Designing a minibinder against a bacterial glyoxalase

How can a small protein grip a surface that mixes charged side chains, exposed backbone and scattered nonpolar patches? This site on a bacterial glyoxalase poses that problem to a 90-residue minibinder, which must replace the water around polar groups while covering the greasy ones. Nothing here is measured: all structures and binding effects are computational predictions.

Target sequence: MPNSSKSRTTHIPGNKCTATDTEDATPRISSIVETALYVNDLARALRFYGEALQLRRIDGDDRFVAFAAGAHHVLLLFLQGSSLEPVAINGSGTIPPHDAAGPAHIAFGIAPTDISWWRDRLRQHDVEIESEITWPRGGRSLFFRDPEQHLVELITPGVWEVY

Starting binder: SRRFRVYPGAAASLLEQDPETYAAWQEFHRQRRELLREARELRAAGEMTPEDREEFRRRAEAKRAVGREFNDRIDEAGAEGYRELRRRAQ

A model of the two together, with the target as the first chain:
């Protein structure tokens, strides 16, 4: 009876844990691509994110600025109250109205080896660190405020399961 | 390069130094939802005119100016709070 003892090798604990996503054709969201912050002073915010944080501007006008945040993500800065009307996209439809009020939160990823460099750069721009955390998984976070009181975080790998 | 004057605990410093201005800052956030709500309601009713759009633009710009004034007051409160902390540390 070779098949029974046999197949003892076939009942592998965790078989249902070995199923792969390639066998599941269900569409999934792949990422967060855009994040928006709202500001009262776009010029001051542009200098903070562009100069102090060295994000690269990739688009904008007098209503908003878009920064590349790494290779695949976009930070949008909107003048608060400048998007109360739908925006027509020729031949495609509209962007519905949007706005926000009060301080929000965003985190940017950095390499662990760059923590001291960022601490020094923030100091150079008179941006004081409000809190610093070493997380249980070993990751690090630096928390500070932008000129609008939004809570900004620089975070390393080792905080989240996925980062 | 330019200084941003963003101090830790600036909002808490404002609350301690000038609680009436802090409360006004919080109320200001609530008031912004009213402007967005009014615009959405007028549009949904089909009653938004070009003059209404211009009025909302003017009101939004005025709100941003007030927001910048709050930013300045928070910056000032943060600076004073930071100086006080440094004095106590010596």
């Amino acid at each position: 009876m070779p098949n029974s003892s046999k197949s003892r090798t076939t009942h592998i604990p965790g078989n249902k844990c070995t199923a792969t996503d390639t066998e599941d054709a269900t569409p999934r969201i792949s990422s967060i691509v855009e994040t928006a912050l709202y500001v009262n002073d776009l010029a001051r915010a542009l200098r903070f994110y562009g100069e102090a944080l060295q994000l690269r501007r990739i688009d904008g006008d007098d209503r908003f600025v878009a920064f590349a945040a790494g290779a695949h993500h976009v930070l949008l800065l909107f003048l608060q109250g400048s998007s109360l009307e739908p925006v027509a996209i020729n031949g495609s439809g509209t962007i519905p109205p949007h706005d926000a009020a009060g301080p929000a939160h965003i985190a940017f990823g950095i390499a662990p080896t760059d923590i001291s460099w960022w601490r020094d750069r923030l100091r150079q721009h008179d941006v004081e660190i409000e809190s610093e955390i070493t997380w249980p998984r070993g990751g690090r976070s630096l928390f500070f405020r932008d000129p609008e009181q939004h809570l900004v975080e620089l975070i390393t790998p080792g905080v989240w399961e996925v980062y | 390069s330019r200084r941003f004057r963003v101090y830790p605990g600036a909002a808490a410093s404002l609350l301690e130094q000038d609680p009436e201005t802090y409360a006004a800052w919080q109320e200001f956030h609530r008031q912004r939802r009213e402007l967005l709500r009014e615009a959405r309601e007028l549009r949904a009713a089909g009653e938004m005119t070009p003059e209404d759009r211009e009025e909302f633009r003017r009101r939004a710009e005025a709100k941003r100016a007030v927001g910048r004034e709050f930013n300045d007051r928070i910056d000032e409160a943060g600076a004073e709070g930071y100086r006080e902390l440094r004095r106590r540390a010596q």

Each variant is compared with the parent sequence, the best design so far. Substituted residues belong to the binder, and the residues they contact belong to the target.

1. What does Pro8His + Arg68Lys do? Pro8, in the N-terminal loop, rests on Glu128 and Glu130; Arg68, in helix 3, touches Asn40 and Asp41 and hydrogen-bonds to the Asn40 backbone. The variant is far less likely to bind, by the model. No reliable complex emerges, so neither substitution can be singled out.

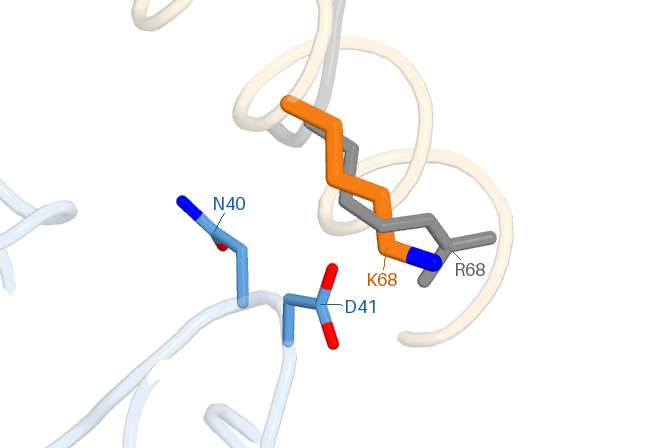
Arg68Lys beside target Asn40 and Asp41, with the old side chain gray, the new one orange and target residues blue. Throughout, dashed lines are the polar contacts of just the one model drawn; the text follows the consensus of the predictions, so the two can differ.

2. How does Val6Ile fare? Val6, in the same loop, pairs its backbone with Asp126 and Glu128 and lies against Arg145 and Asp146. The variant is superior by the score and becomes the parent sequence. Isoleucine keeps those contacts and adds Phe48, Val127 and Pro147, so its extra carbon probably fills nonpolar space that valine leaves open.

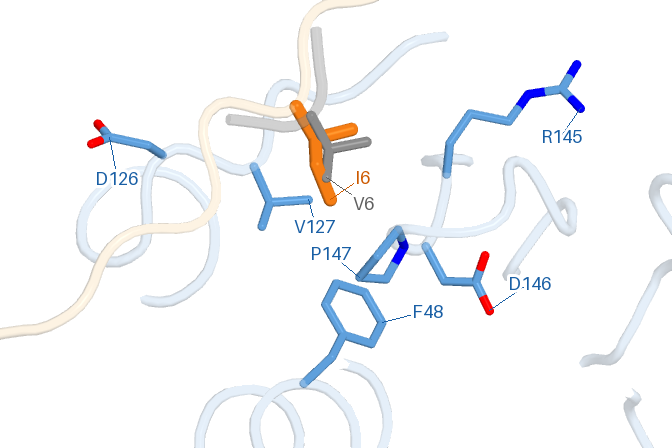
Val6Ile among target Phe48, Asp126, Val127, Arg145, Asp146 and Pro147.

3. What follows from Arg5Val + Arg68Gln? Arg5, in the loop, makes a backbone hydrogen bond with Asp126, and Arg68 lies against Asn40 and Asp41. By the score, the result is far inferior. Val5 only grazes Asp126, while Gln68 keeps arginine's contacts. Weaker backbone pairing or the loss of positive charge near these aspartates could be responsible.

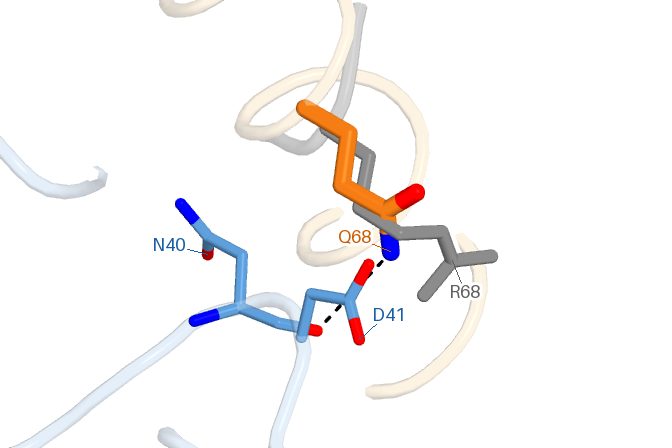
Arg68Gln with target Asn40 and Asp41.

4. What is the effect of Phe4Tyr? Phe4, in the loop, sits among Arg47, Phe48, His125, Val127 and Pro147, its backbone bonded to Arg44 and His125. The variant is less likely to bind, by the model. Tyrosine hydrogen-bonds to His125 but packs only against it and Arg47. The added hydroxyl apparently keeps the ring from settling among the nonpolar residues.

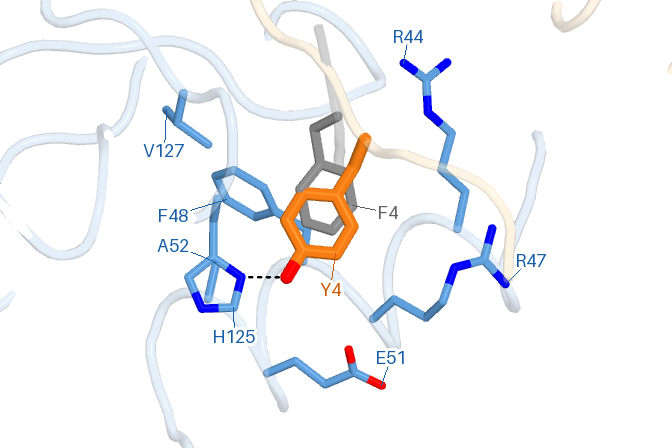
Phe4Tyr with target Arg44, Arg47, Phe48, His125 and Val127.

5. What about Arg3Leu + Ala11Arg + Arg64Pro? Arg3, in the loop, touches His125 and forms a salt bridge with Asp126; Ala11, in helix 1, grazes Gln149; Arg64, in helix 3, lies on Leu79 and Gln80 and bonds to the Gln80 backbone. This combination is far inferior by the score, with no dependable binding position. Proline may disrupt helix 3, though its effect is not isolated.

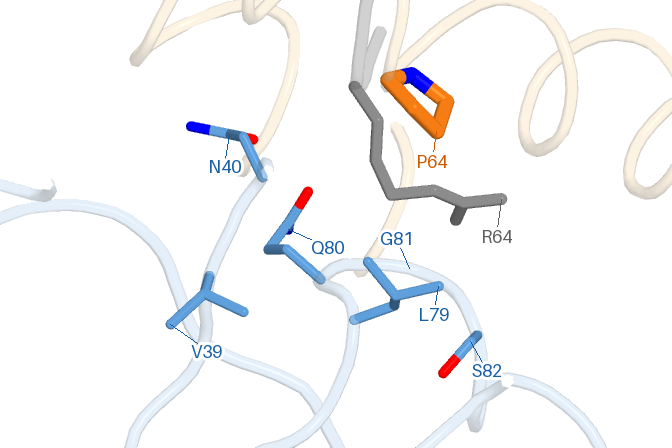
Arg64Pro laid onto the parent's pose, near target Asn40, Leu79 and Gln80.

6. How does Arg3Gln + Arg53Lys compare? Arg3 forms a salt bridge with Asp126, and Arg53, in helix 3, forms one with Glu85. The model finds the variant about as likely to bind, and the parent stays. Gln3 hardly reaches the target and Lys53 merely rests on Glu85. Both bridges seem dispensable, perhaps because water competes for these charges.

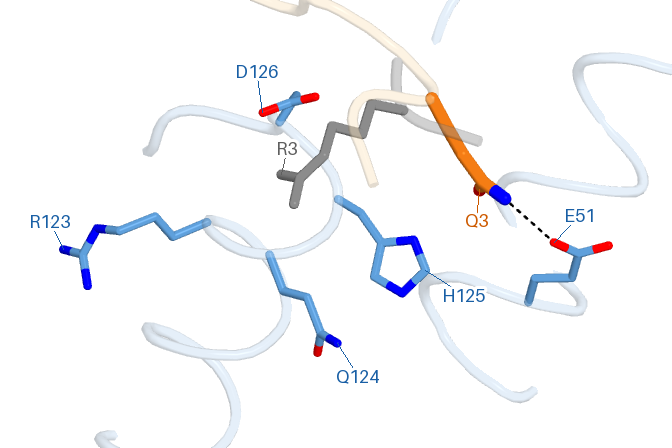
Arg3Gln near target His125 and Asp126.

7. What comes of Arg32Lys + Leu35Phe, both in helix 2? Arg32 hydrogen-bonds to Asn40 and Gln80 and touches Ala101, while Leu35 meets Leu84. The pair is inferior by the score. Both new residues keep the same partners, and although binder Leu36 loses His98, the contacts offer no clear explanation.

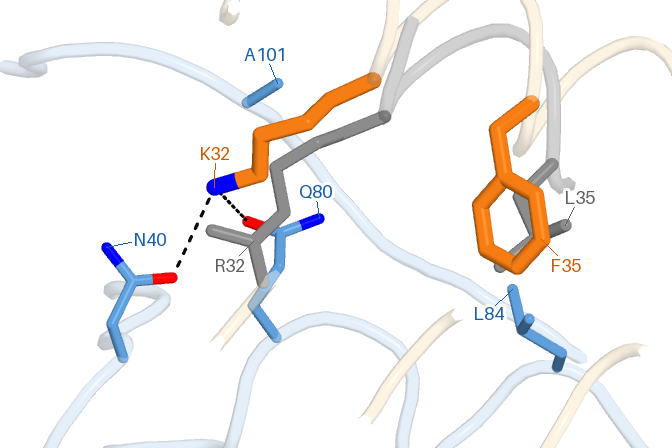
Arg32Lys + Leu35Phe with target Asn40, Gln80, Leu84 and Ala101.

8. What happens with Phe4Lys + Arg43Met + Arg68His? Phe4 nestles by Phe48 and Val127; Arg43, in helix 2, bonds to the Leu84 backbone, pairs with Glu85 and touches Pro86; Arg68 meets Asn40 and Asp41. Binding is far less likely, by the model. Lys4 touches only Arg44, Met43 trades its polar bonds for Pro96 and Pro97, and His68 keeps its partners. Losing the aromatic ring is a plausible cause, but not a separable one.

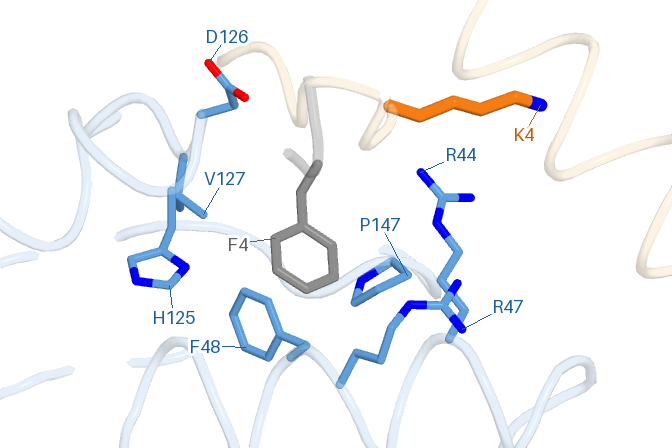
Phe4Lys with target Arg44, Phe48, His125, Val127 and Pro147.

9. Where does Arg2Trp + Arg5Lys + Ala60His lead? Arg2, in the loop, lies against Arg47, Arg5 pairs its backbone with Asp126, and Ala60, in helix 3, touches Gly81. The score rates the variant far inferior. Trp2 adds Glu51 and His125, Lys5 keeps the pairing, and His60 reaches Leu84. Yet binder Phe4, Leu35 and Leu36 each lose a contact, suggesting that added bulk disturbs the fit elsewhere.

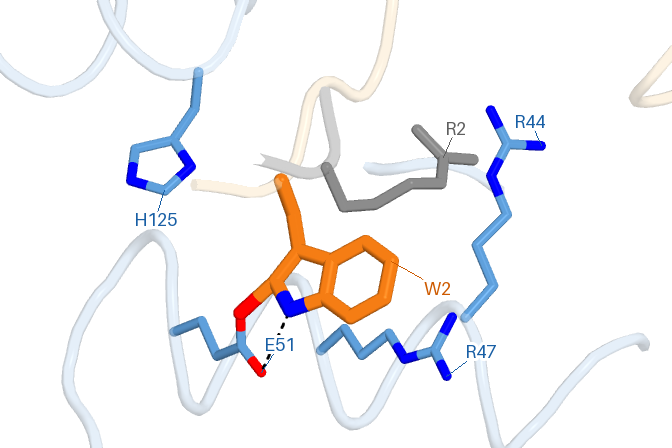
Arg2Trp with target Arg47, Glu51 and His125.

10. What does Arg64Lys do alone? Arg64 stretches over Leu79 and Gln80 and bonds to the Gln80 backbone. The variant is far less likely to bind, by the model, which cannot place it with confidence. Positive charge alone evidently does not suffice here, and no contacts are available to show why.

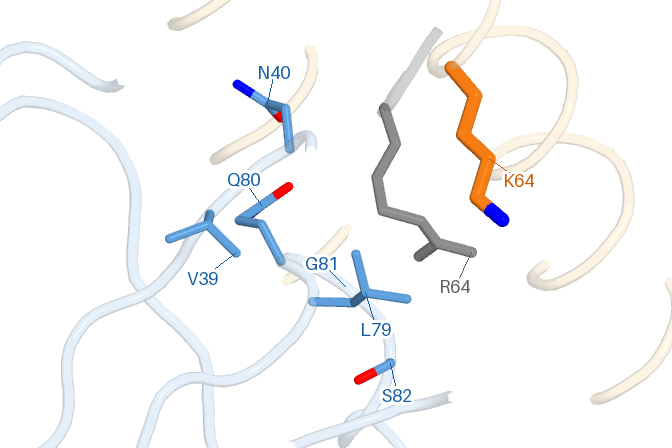
Arg64Lys laid onto the parent's pose, near target Asn40, Leu79 and Gln80.

11. How does Arg3Asn + Trp25His + Leu35Met turn out? Arg3 contacts His125 and Asp126, Trp25 in helix 2 covers Pro103 and Gln149, and Leu35 meets Leu84. The variant is about level by the score, so the parent remains. Asn3 keeps only His125, His25 has no lasting partner, and Met35 still touches Leu84. The lost contacts appear to contribute little.

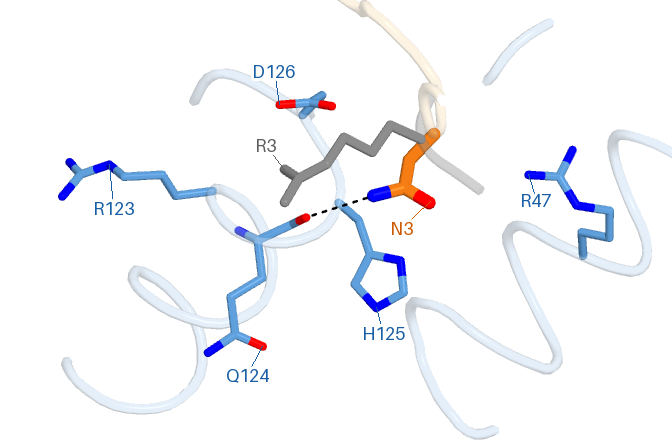
Arg3Asn near target His125 and Asp126.

12. What results from Phe4Trp + Arg64Asn + Asp75Tyr? Phe4 packs by Phe48 and Val127, Arg64 lies on Leu79 and Gln80, and Asp75, in helix 3, forms a salt bridge with Arg44. By the model, this variant is far less likely to bind, and it has no trustworthy pose. Tryptophan may be too large for its site, but any of the three could be responsible.

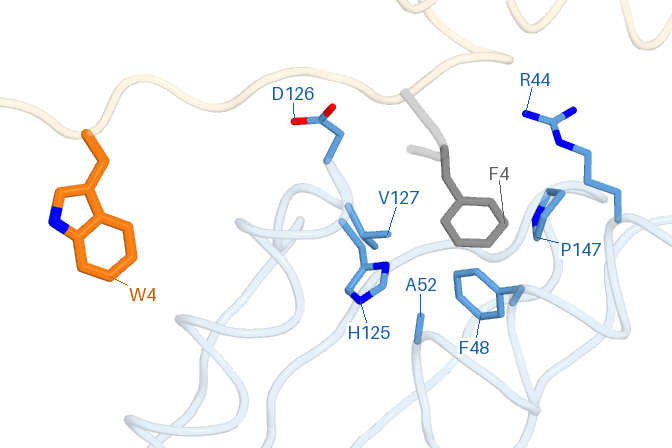
Phe4Trp laid onto the parent's pose, among target Phe48, His125, Val127 and Pro147.

13. What does Leu36Ser + Arg64Leu bring? Leu36, in helix 2, touches Leu84, Pro97, His98 and Asp99, while Arg64 packs on Leu79 and Gln80 and bonds to the latter's backbone. The variant is more likely to bind, by the model, and is carried forward. Ser36 just brushes the target; Leu64 gives up the hydrogen bond but packs against Asn40, Leu79 and Gln80. Leucine may cover this patch without the cost of burying a charge, though serine could share the credit.

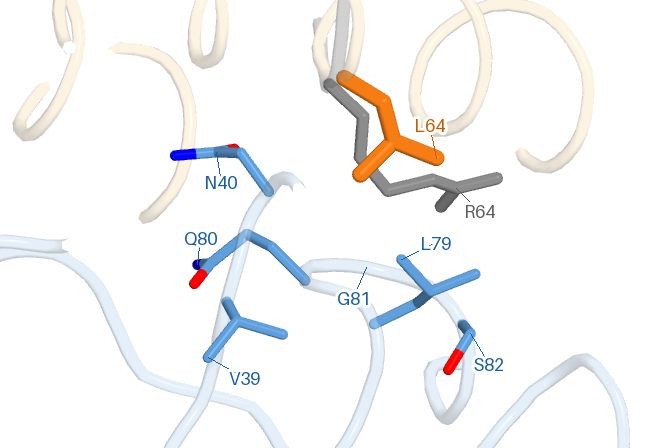
Arg64Leu with target Asn40, Leu79 and Gln80.

14. How does Gly9Asn + Arg32Gln + Asp75Gln perform? Gly9, in the loop, grazes Glu130; Arg32 now bonds to Asn40 and only rests on Gln80; Asp75 pairs with Arg44. Superior by the score, this variant becomes the parent sequence. Asn9 packs on Glu130 and bonds to it through its backbone, Gln32 bonds to both Asn40 and Gln80 and touches Ala101, and Gln75 hydrogen-bonds to Arg44. Neutral amides seem to suit these polar partners, although their separate contributions are unknown.

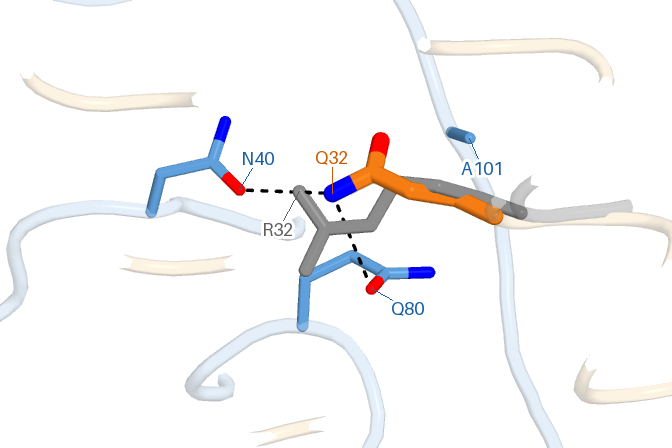
Arg32Gln with target Asn40, Gln80 and Ala101.

15. What is the effect of Ile6Lys + Arg53His + Leu64Ala? Ile6 pairs its backbone with Asp126 and Glu128 and packs on Val127, Arg145 and Pro147; Arg53 rests on Glu85; Leu64 covers Asn40, Leu79 and Gln80. The result is far inferior by the score, and the binder shifts position. Lys6 has no stable contact and Ala64 keeps only Asn40. Losing two nonpolar side chains probably outweighs the new hydrogen bond from His53 to Glu85.

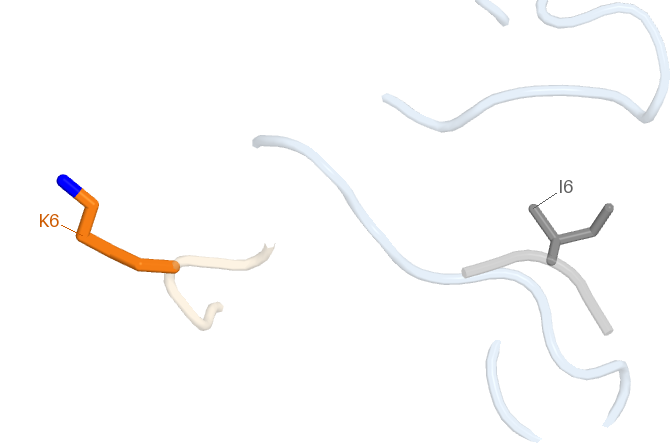
Ile6Lys with the old binder laid onto the new pose, and no target residue near enough to be drawn.

The best design is variant 14, carrying Val6Ile + Gly9Asn + Arg32Gln + Leu36Ser + Arg64Leu + Asp75Gln. By the model, it is far more likely to bind than the starting design, and its interface is predicted with confidence.

Final binder: SRRFRIYPNAAASLLEQDPETYAAWQEFHRQQRELSREARELRAAGEMTPEDREEFRRRAEAKLAVGREFNDRIQEAGAEGYRELRRRAQ

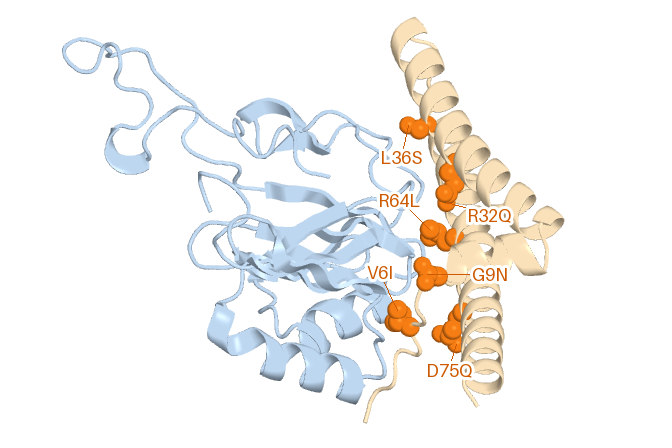
The final complex, with the target pale blue, the binder pale orange and side chains that differ from the start as orange spheres.

What, then, does this target want? The predictions favor an N-terminal loop that pairs its backbone with target His125, Asp126 and Glu128, with phenylalanine at binder position 4 and isoleucine at 6 packing around target Phe48, Val127 and Pro147. They favor leucine at 64 over target Leu79 and Gln80, tested together with serine at 36, and, as a group, neutral amides at 9, 32 and 75. Binder positions 3, 25 and 53 appear more forgiving.

The clearest things to avoid, by the model, are tyrosine at 4 and lysine at 64, each unfavorable alone. Lysine at 4 or 6, tryptophan at 4, proline, asparagine or alanine at 64, and replacements for binder Arg5 or Arg68 appear only in much poorer combinations, so they call for caution without being individually to blame.